Engineer: This site on an Erwinia Hcp family type VI secretion system effector mixes exposed hydrophobic side chains with charged residues and loop backbone. A binder has to cover the greasy parts without stranding the polar ones.

The target sequence is: MSTDIFLKIDGVTGESRDARHQGWIQIESFSWGATQPSGMETGSGGGSGKVIYRDLTVNAFIDKATSGLVRYVSNGKHINSVQLSSCKAGGEQLEFFRITLKQVMVTDVIFNGASEQDLFGVTYCFRAAEVSNHYFEQTQEGSRGAEFSSGWNIKENREI

The starting 88-residue minibinder is: SKERQELINRQLEALALVSIEMFKASGSDDPVAVYDAFLQLLKNFFKGSGSPVQKAVIEKLERLKELRRKKGIKSAEDAYEAYREFMQ

This is the structural model for those sequences.
Amino acid sequence: MSTDIFLKIDGVTGESRDARHQGWIQIESFSWGATQPSGMETGSGGGSGKVIYRDLTVNAFIDKATSGLVRYVSNGKHINSVQLSSCKAGGEQLEFFRITLKQVMVTDVIFNGASEQDLFGVTYCFRAAEVSNHYFEQTQEGSRGAEFSSGWNIKENREI
Amino acid sequence: SKERQELINRQLEALALVSIEMFKASGSDDPVAVYDAFLQLLKNFFKGSGSPVQKAVIEKLERLKELRRKKGIKSAEDAYEAYREFMQ
């Protein structure tokens, strides 16, 4: 009934024991999006407006991946690929949404506390040169249906 | 329970390793001081409201800090070795 969210970071191992996401990082929630400035709202001309892709922000519990992310945020080195996978919870655990980031910088590692949580929390933020996403429909039978995707080369400001 | 203890150990490991990465990034020549500052930050997040798991992790981090201080660690390698000894 709930959604399971997993994050794969090249070169960094998490603690997931999920059969299809072994070694991934379990993610509690995420936010991601894009904004196109407009001349009527922001003062920018339409032909000169550049899309702004927001950092991928994920909330997780601290795990063995966290020290690796602290290292990356400290040294500023790029990660080749980061992938977020949202799956419907249950026996089949069918993926319905995927975000893939390429040439990624870790911009933030933020430790959080919350009284209703048993574990220490952390927020990671990622900025990328390239982003793509996939949405997978579910059939009436509950299996994978049609796929829809888009991609953007943020650094070069062009569709991919 | 075994499940609770596994959670505590995993959180402790993660935070102990974070402390070492913070020292490596800090430019400091005193790893125990960096570790103590991180531990105080964590304690401030949960003062008066921490869960039993969080409180147990904090207690173990306090004991690890004491071991690191007693050993007079000066390097990230020393801090990691103290952590390994602590987890035995």
């Amino acid at each position: 009934m709930s959604t399971d969210i997993f994050l794969k970071i090249d070169g960094v191992t998490g603690e997931s024991r999920d059969a299809r996401h072994q070694g991934w990082i379990q993610i509690e929630s995420f936010s991601w999006g894009a904004t196109q400035p407009s001349g009527m709202e922001t003062g920018s001309g339409g032909g000169s407006g550049k899309v702004i892709y927001r950092d991928l922000t994920v909330n997780a519990f601290i795990d063995k991946a966290t020290s690796g992310l602290v290292r990356y945020v400290s040294n500023g080195k790029h990660i080749n690929s980061v992938q977020l996978s949202s799956c419907k919870a249950g026996g089949e655990q069918l993926e319905f949404f995927r975000i893939t980031l390429k040439q990624v910088m870790v911009t933030d590692v933020i430790f959080n506390g919350a009284s209703e949580q048993d574990l220490f929390g952390v927020t990671y933020c990622f900025r990328a040169a390239e982003v793509s996403n996939h949405y997978f429909e579910q059939t009436q039978e509950g299996s994978r249906g049609a796929e829809f995707s888009s991609g953007w080369n943020i650094k070069e400001n062009r569709e991919i | 329970s075994k499940e609770r203890q596994e959670l505590i150990n995993r959180q402790l490991e993660a935070l102990a390793l974070v402390s070492i990465e913070m020292f490596k990034a800090s430019g400091s020549d005193d790893p125990v001081a960096v570790y103590d500052a991180f531990l105080q930050l964590l304690k401030n997040f949960f003062k008066g409201s921490g869960s039993p798991v969080q409180k147990a992790v904090i207690e173990k981090l306090e004991r690890l800090k004491e071991l690191r201080r007693k050993k007079g660690i000066k390097s990230a390698e020393d801090a990691y070795e103290a952590y390994r000894e602590f987890m035995q």

How do they meet?

Analyst: The binder's first helix lies across target I62, S67 and V70, its second covers F111, and its third meets the loop from Q117 to F120. All structures and outcomes here are computed rather than measured, and real binding may differ. Each design is compared with the reference, the best one so far.

Engineer: What does A25S+V53Y+Q54M do to the starting binder?

Analyst: The predicted effect is neutral, so the start remains the reference. Binder M54 still lies against the target loop but lacks glutamine's hydrogen bonds to the Q117 and L119 backbone. Y53 meets target D118 as valine does, and S25, like alanine, only grazes target S74.

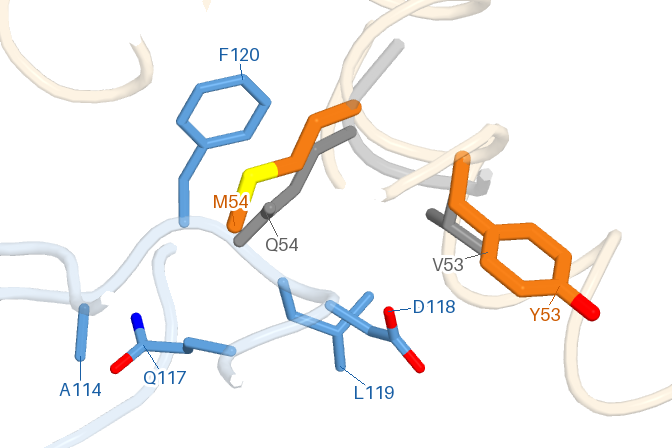
Q54M and V53Y beside target Q117, D118, L119 and F120, with old side chains gray, new ones orange and target residues blue. These views use one predicted model apiece and draw its polar contacts as dashes; the text counts only contacts that most of the models share.

Engineer: And A14G+F46Y?

Analyst: It is predicted to boost binding and becomes the reference. G14 loses most of alanine's contact with target I62 and D63, and Y46 loses phenylalanine's contacts with target G113 and F120. Binder R10 and V53 newly reach target D63 and L119, respectively. The helices may settle differently, but the contacts don't clearly explain the gain.

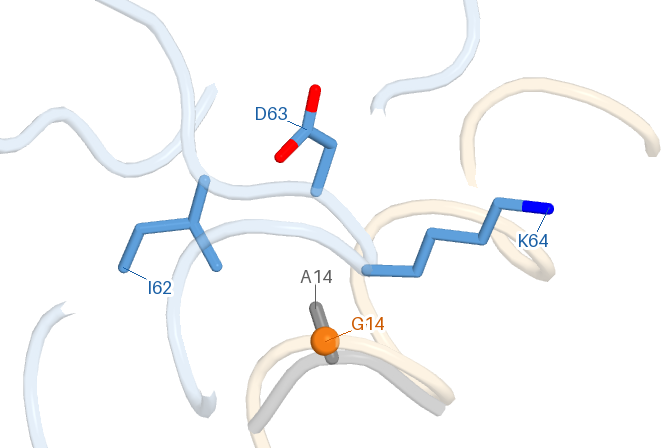
A14G beside target I62, D63 and K64.

Engineer: How does Q11Y+F45N fare?

Analyst: It underperforms badly in silico. Y11 keeps glutamine's hydrogen bond to the target F120 backbone but loses the one to I62. N45 trades phenylalanine's contact with target F111 and N112 for a backbone hydrogen bond. Crowding at 11 or lost hydrophobic cover at 45 could be responsible.

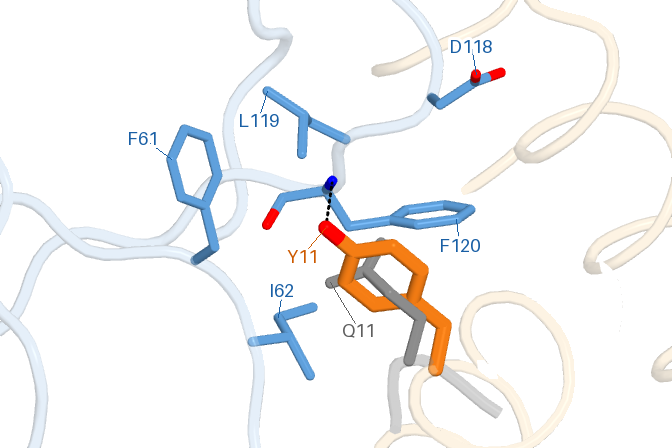
Q11Y beside target I62, L119 and F120.

Engineer: What about E13M+A25M?

Analyst: The predicted effect is strongly negative. M13 removes an acid near target E15, and M25 rests more fully on target S74, both seemingly helpful. However, binder F38 and F45 lose target F111. Perhaps the longer side chain at 25 props the binder away from that ring.

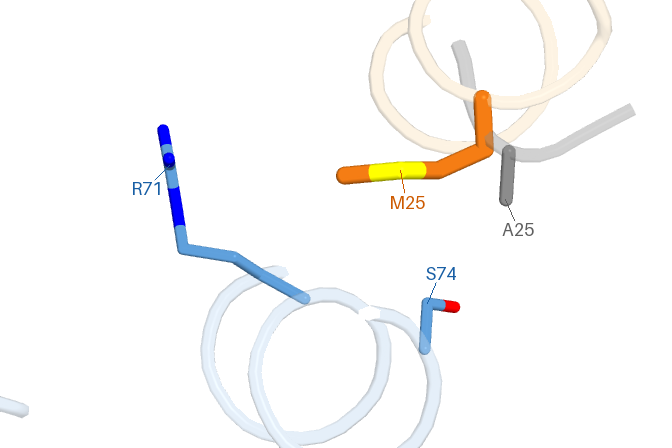
A25M beside target R71 and S74.

Engineer: What happens with Q11I+E21N?

Analyst: This is expected to be a far weaker binder, and it has no reliable placement on the target. In the reference, Q11 hydrogen-bonds to the target I62 and F120 backbone, while E21 lies against target S67 and V70. Isoleucine cannot form those bonds and asparagine has less reach, so either could matter.

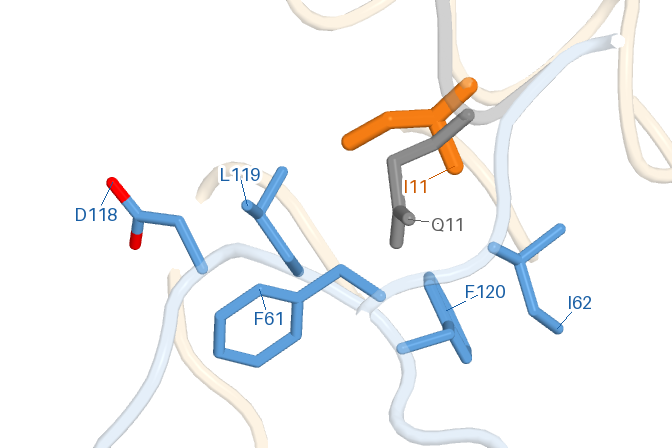
Q11I with target I62, L119 and F120.

Engineer: And L15F+F38K?

Analyst: It is predicted to diminish binding sharply. F15 keeps leucine's contacts with target I62 and F120, but K38 hardly reaches target F111, and binder F45 loses that ring too. Replacing an aromatic partner with a charge is the likelier cause, though the mutations are not separated.

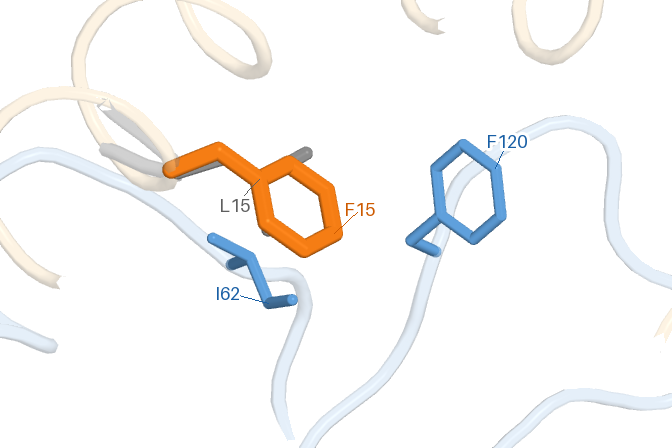
L15F beside target I62 and F120.

Engineer: How about L15M+M22K?

Analyst: In silico it underperforms by a wide margin, with no trustworthy bound arrangement. In the reference, L15 sits on target I62 and F120, while M22 has no consistent partner. Methionine may fit less snugly at 15, or lysine may bring charge too near a hydrophobic surface.

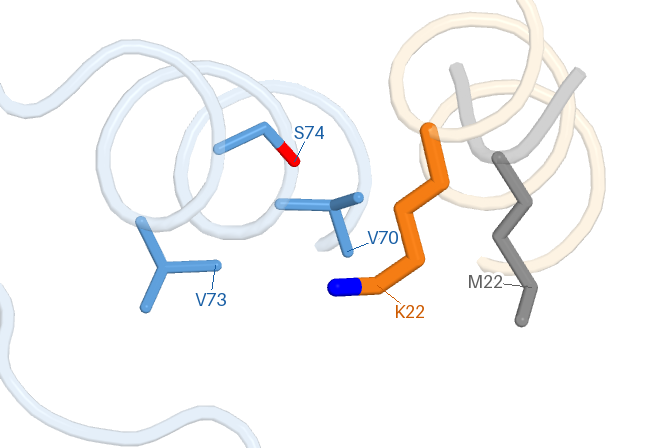
M22K, laid onto the reference's pose, near target V70, V73 and S74.

Engineer: What comes of G14Y+L17E+F45L?

Analyst: It outperforms the reference in silico, and all three mutations carry forward. Where glycine offers almost nothing, Y14 spreads over target E15, I62, D63 and K64 and hydrogen-bonds to E15. A ring with a polar tip plausibly suits this mixed patch. L45 retains target F111 and N112, and E17, like leucine, only brushes target S67.

Elsewhere, binder E21 gains a salt bridge to target R71, and binder Y46 bonds to the target N112 backbone, although Q11 loses its bond to target I62. No single mutation can take the credit.

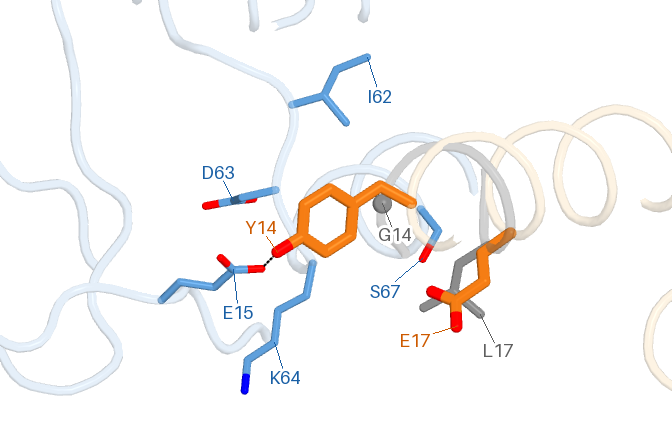
G14Y and L17E beside target E15, I62, D63, K64 and S67.

Engineer: And R10K+A33K?

Analyst: Predicted binding is essentially unchanged, so the reference stays. Neither position holds a lasting target contact before or after, which may be why lysine is tolerated.

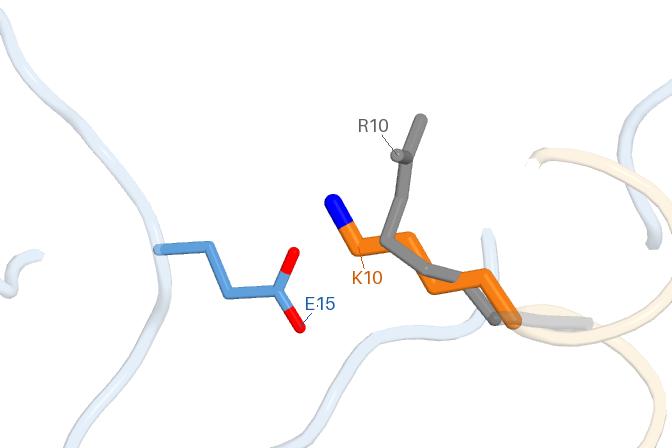
R10K near target E15.

Engineer: What does L7M+L45M+I58M do?

Analyst: The predicted effect is large and negative. Position 7 shifts from target D118 to L119, and M45 adds target F120 to leucine's contacts, but M58 loses isoleucine's hold on F120. Binder F38 also leaves target F111, and Y46 loses target N112 and G113. Flexible methionines may support this arrangement less well than branched side chains.

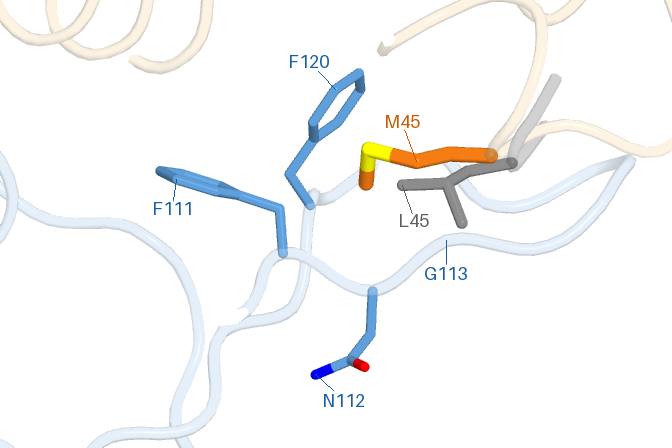
L45M beside target F111, N112, G113 and F120.

Engineer: How does F38W+Y46L compare?

Analyst: It comes out level in silico and is not kept. W38 covers target F111 as phenylalanine does. L46 gives up tyrosine's hydrogen bonds to the target N112, A114 and G121 backbone but still touches F120. Binder L42 now meets that ring, and binder Q11 bonds to its backbone, possibly compensating.

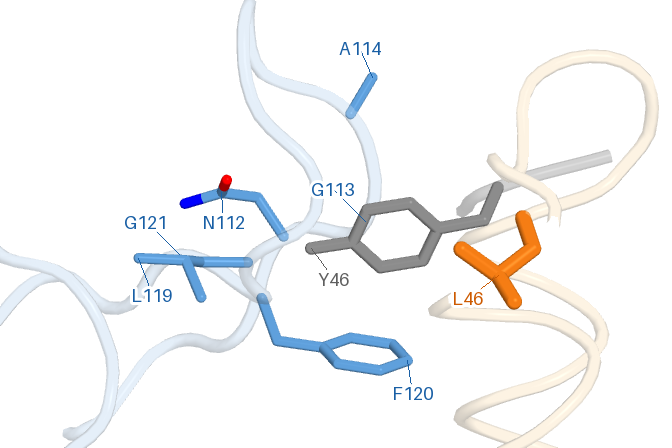
Y46L beside target N112, A114, F120 and G121.

Engineer: And E21D+F38L?

Analyst: A much weaker binder is expected. D21 keeps the salt bridge to target R71 and hydrogen-bonds to S67, but lacks glutamate's contact with V70. L38 still touches target F111, while binder M22 no longer does. Both new side chains are smaller, so thinner hydrophobic cover may be the cost.

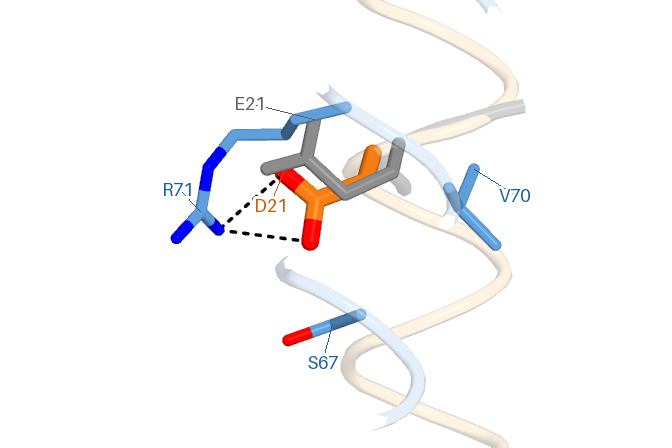
E21D beside target S67, V70 and R71.

Engineer: What about A25G+G50K?

Analyst: The predicted effect is positive, making this the new reference. G25, like alanine, only skims target S74, and loop position 50 has no regular target partner as either glycine or lysine. The contacts don't explain the improvement.

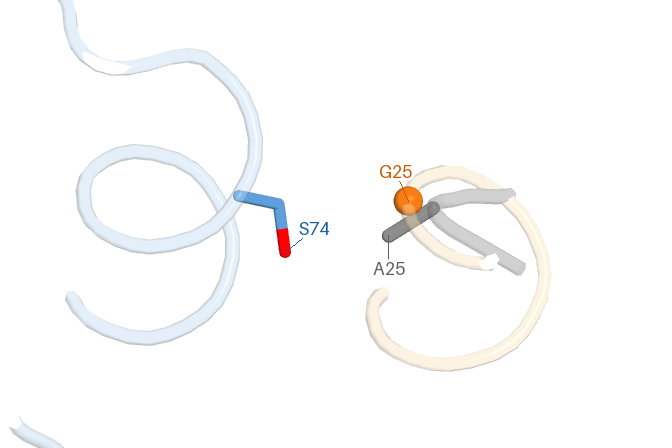
A25G beside target S74.

Engineer: What happens with M22L+D78E?

Analyst: Binding is predicted to stay about the same, and neither mutation is kept. Position 22 moves from target F111 to V70, while binder L41 picks up F111, perhaps an even exchange. Position 78 makes no stable target contact with either acid.

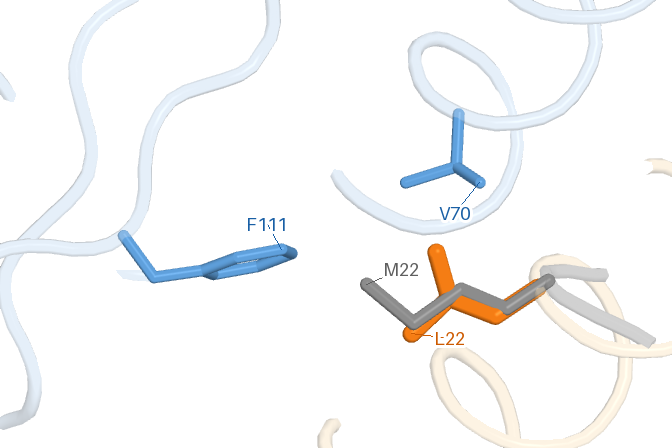
M22L beside target V70 and F111.

Engineer: And Y14N+E17D?

Analyst: It roughly matches the reference in silico without replacing it. N14 keeps the hydrogen bond to target E15 and contact with D63 and K64, but loses I62. Binder R10 gains a salt bridge to target E15, which may offset the missing ring. Position 17 still only grazes target S67.

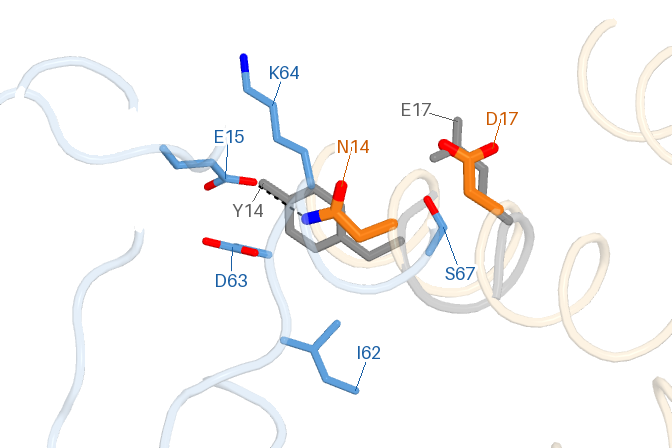
Y14N and E17D beside target E15, I62, D63, K64 and S67.

Engineer: Which design is best overall?

Analyst: The one carrying A14Y+L17E+A25G+F45L+F46Y+G50K relative to the start. It is expected to be a far stronger binder than the starting design, and its interface is confidently predicted.

Its sequence is: SKERQELINRQLEYLAEVSIEMFKGSGSDDPVAVYDAFLQLLKNLYKGSKSPVQKAVIEKLERLKELRRKKGIKSAEDAYEAYREFMQ

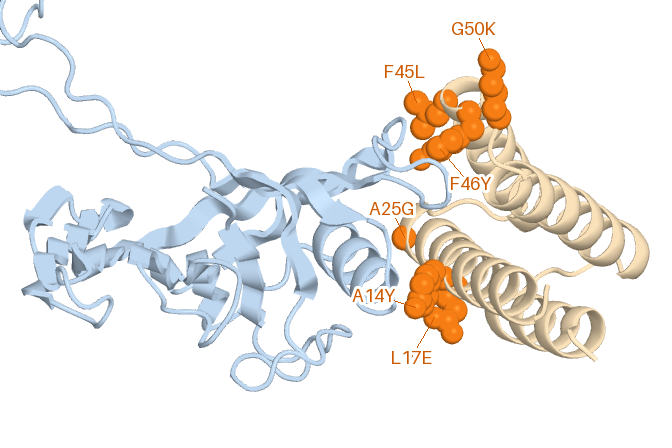
The final complex, with the target pale blue, the binder pale orange and side chains that differ from the start as orange spheres.

Engineer: So what does this target want from a binder?

Analyst: The predictions favor hydrophobic cover over target I62, F111 and F120. Binder L15, V57 and I58 gather around F120, with L15 also on I62, while binder V18, M22, F38 and L45 surround F111. Since mutations come in groups, individual preferences are inferences: an aromatic ring at 38, leucine at 15, leucine or phenylalanine at 45, and methionine or leucine at 22.

Around that core, they favor glutamine at 11, a small residue at 25, and glutamate at 21, long enough to touch target V70 while pairing with R71. Tyrosine or asparagine at 14 can bond to target E15. Binder Y46, S51 and Q54 bond to target backbone, though designs replacing Y46 or Q54 with a hydrophobic residue hold level.

The predictions argue against lysine at 22 or 38, asparagine at 45, a shorter side chain at 21, bulk at 25, and swapping branched interface residues for methionine. Above all, they discourage gaining contacts at the edge while uncovering target F111.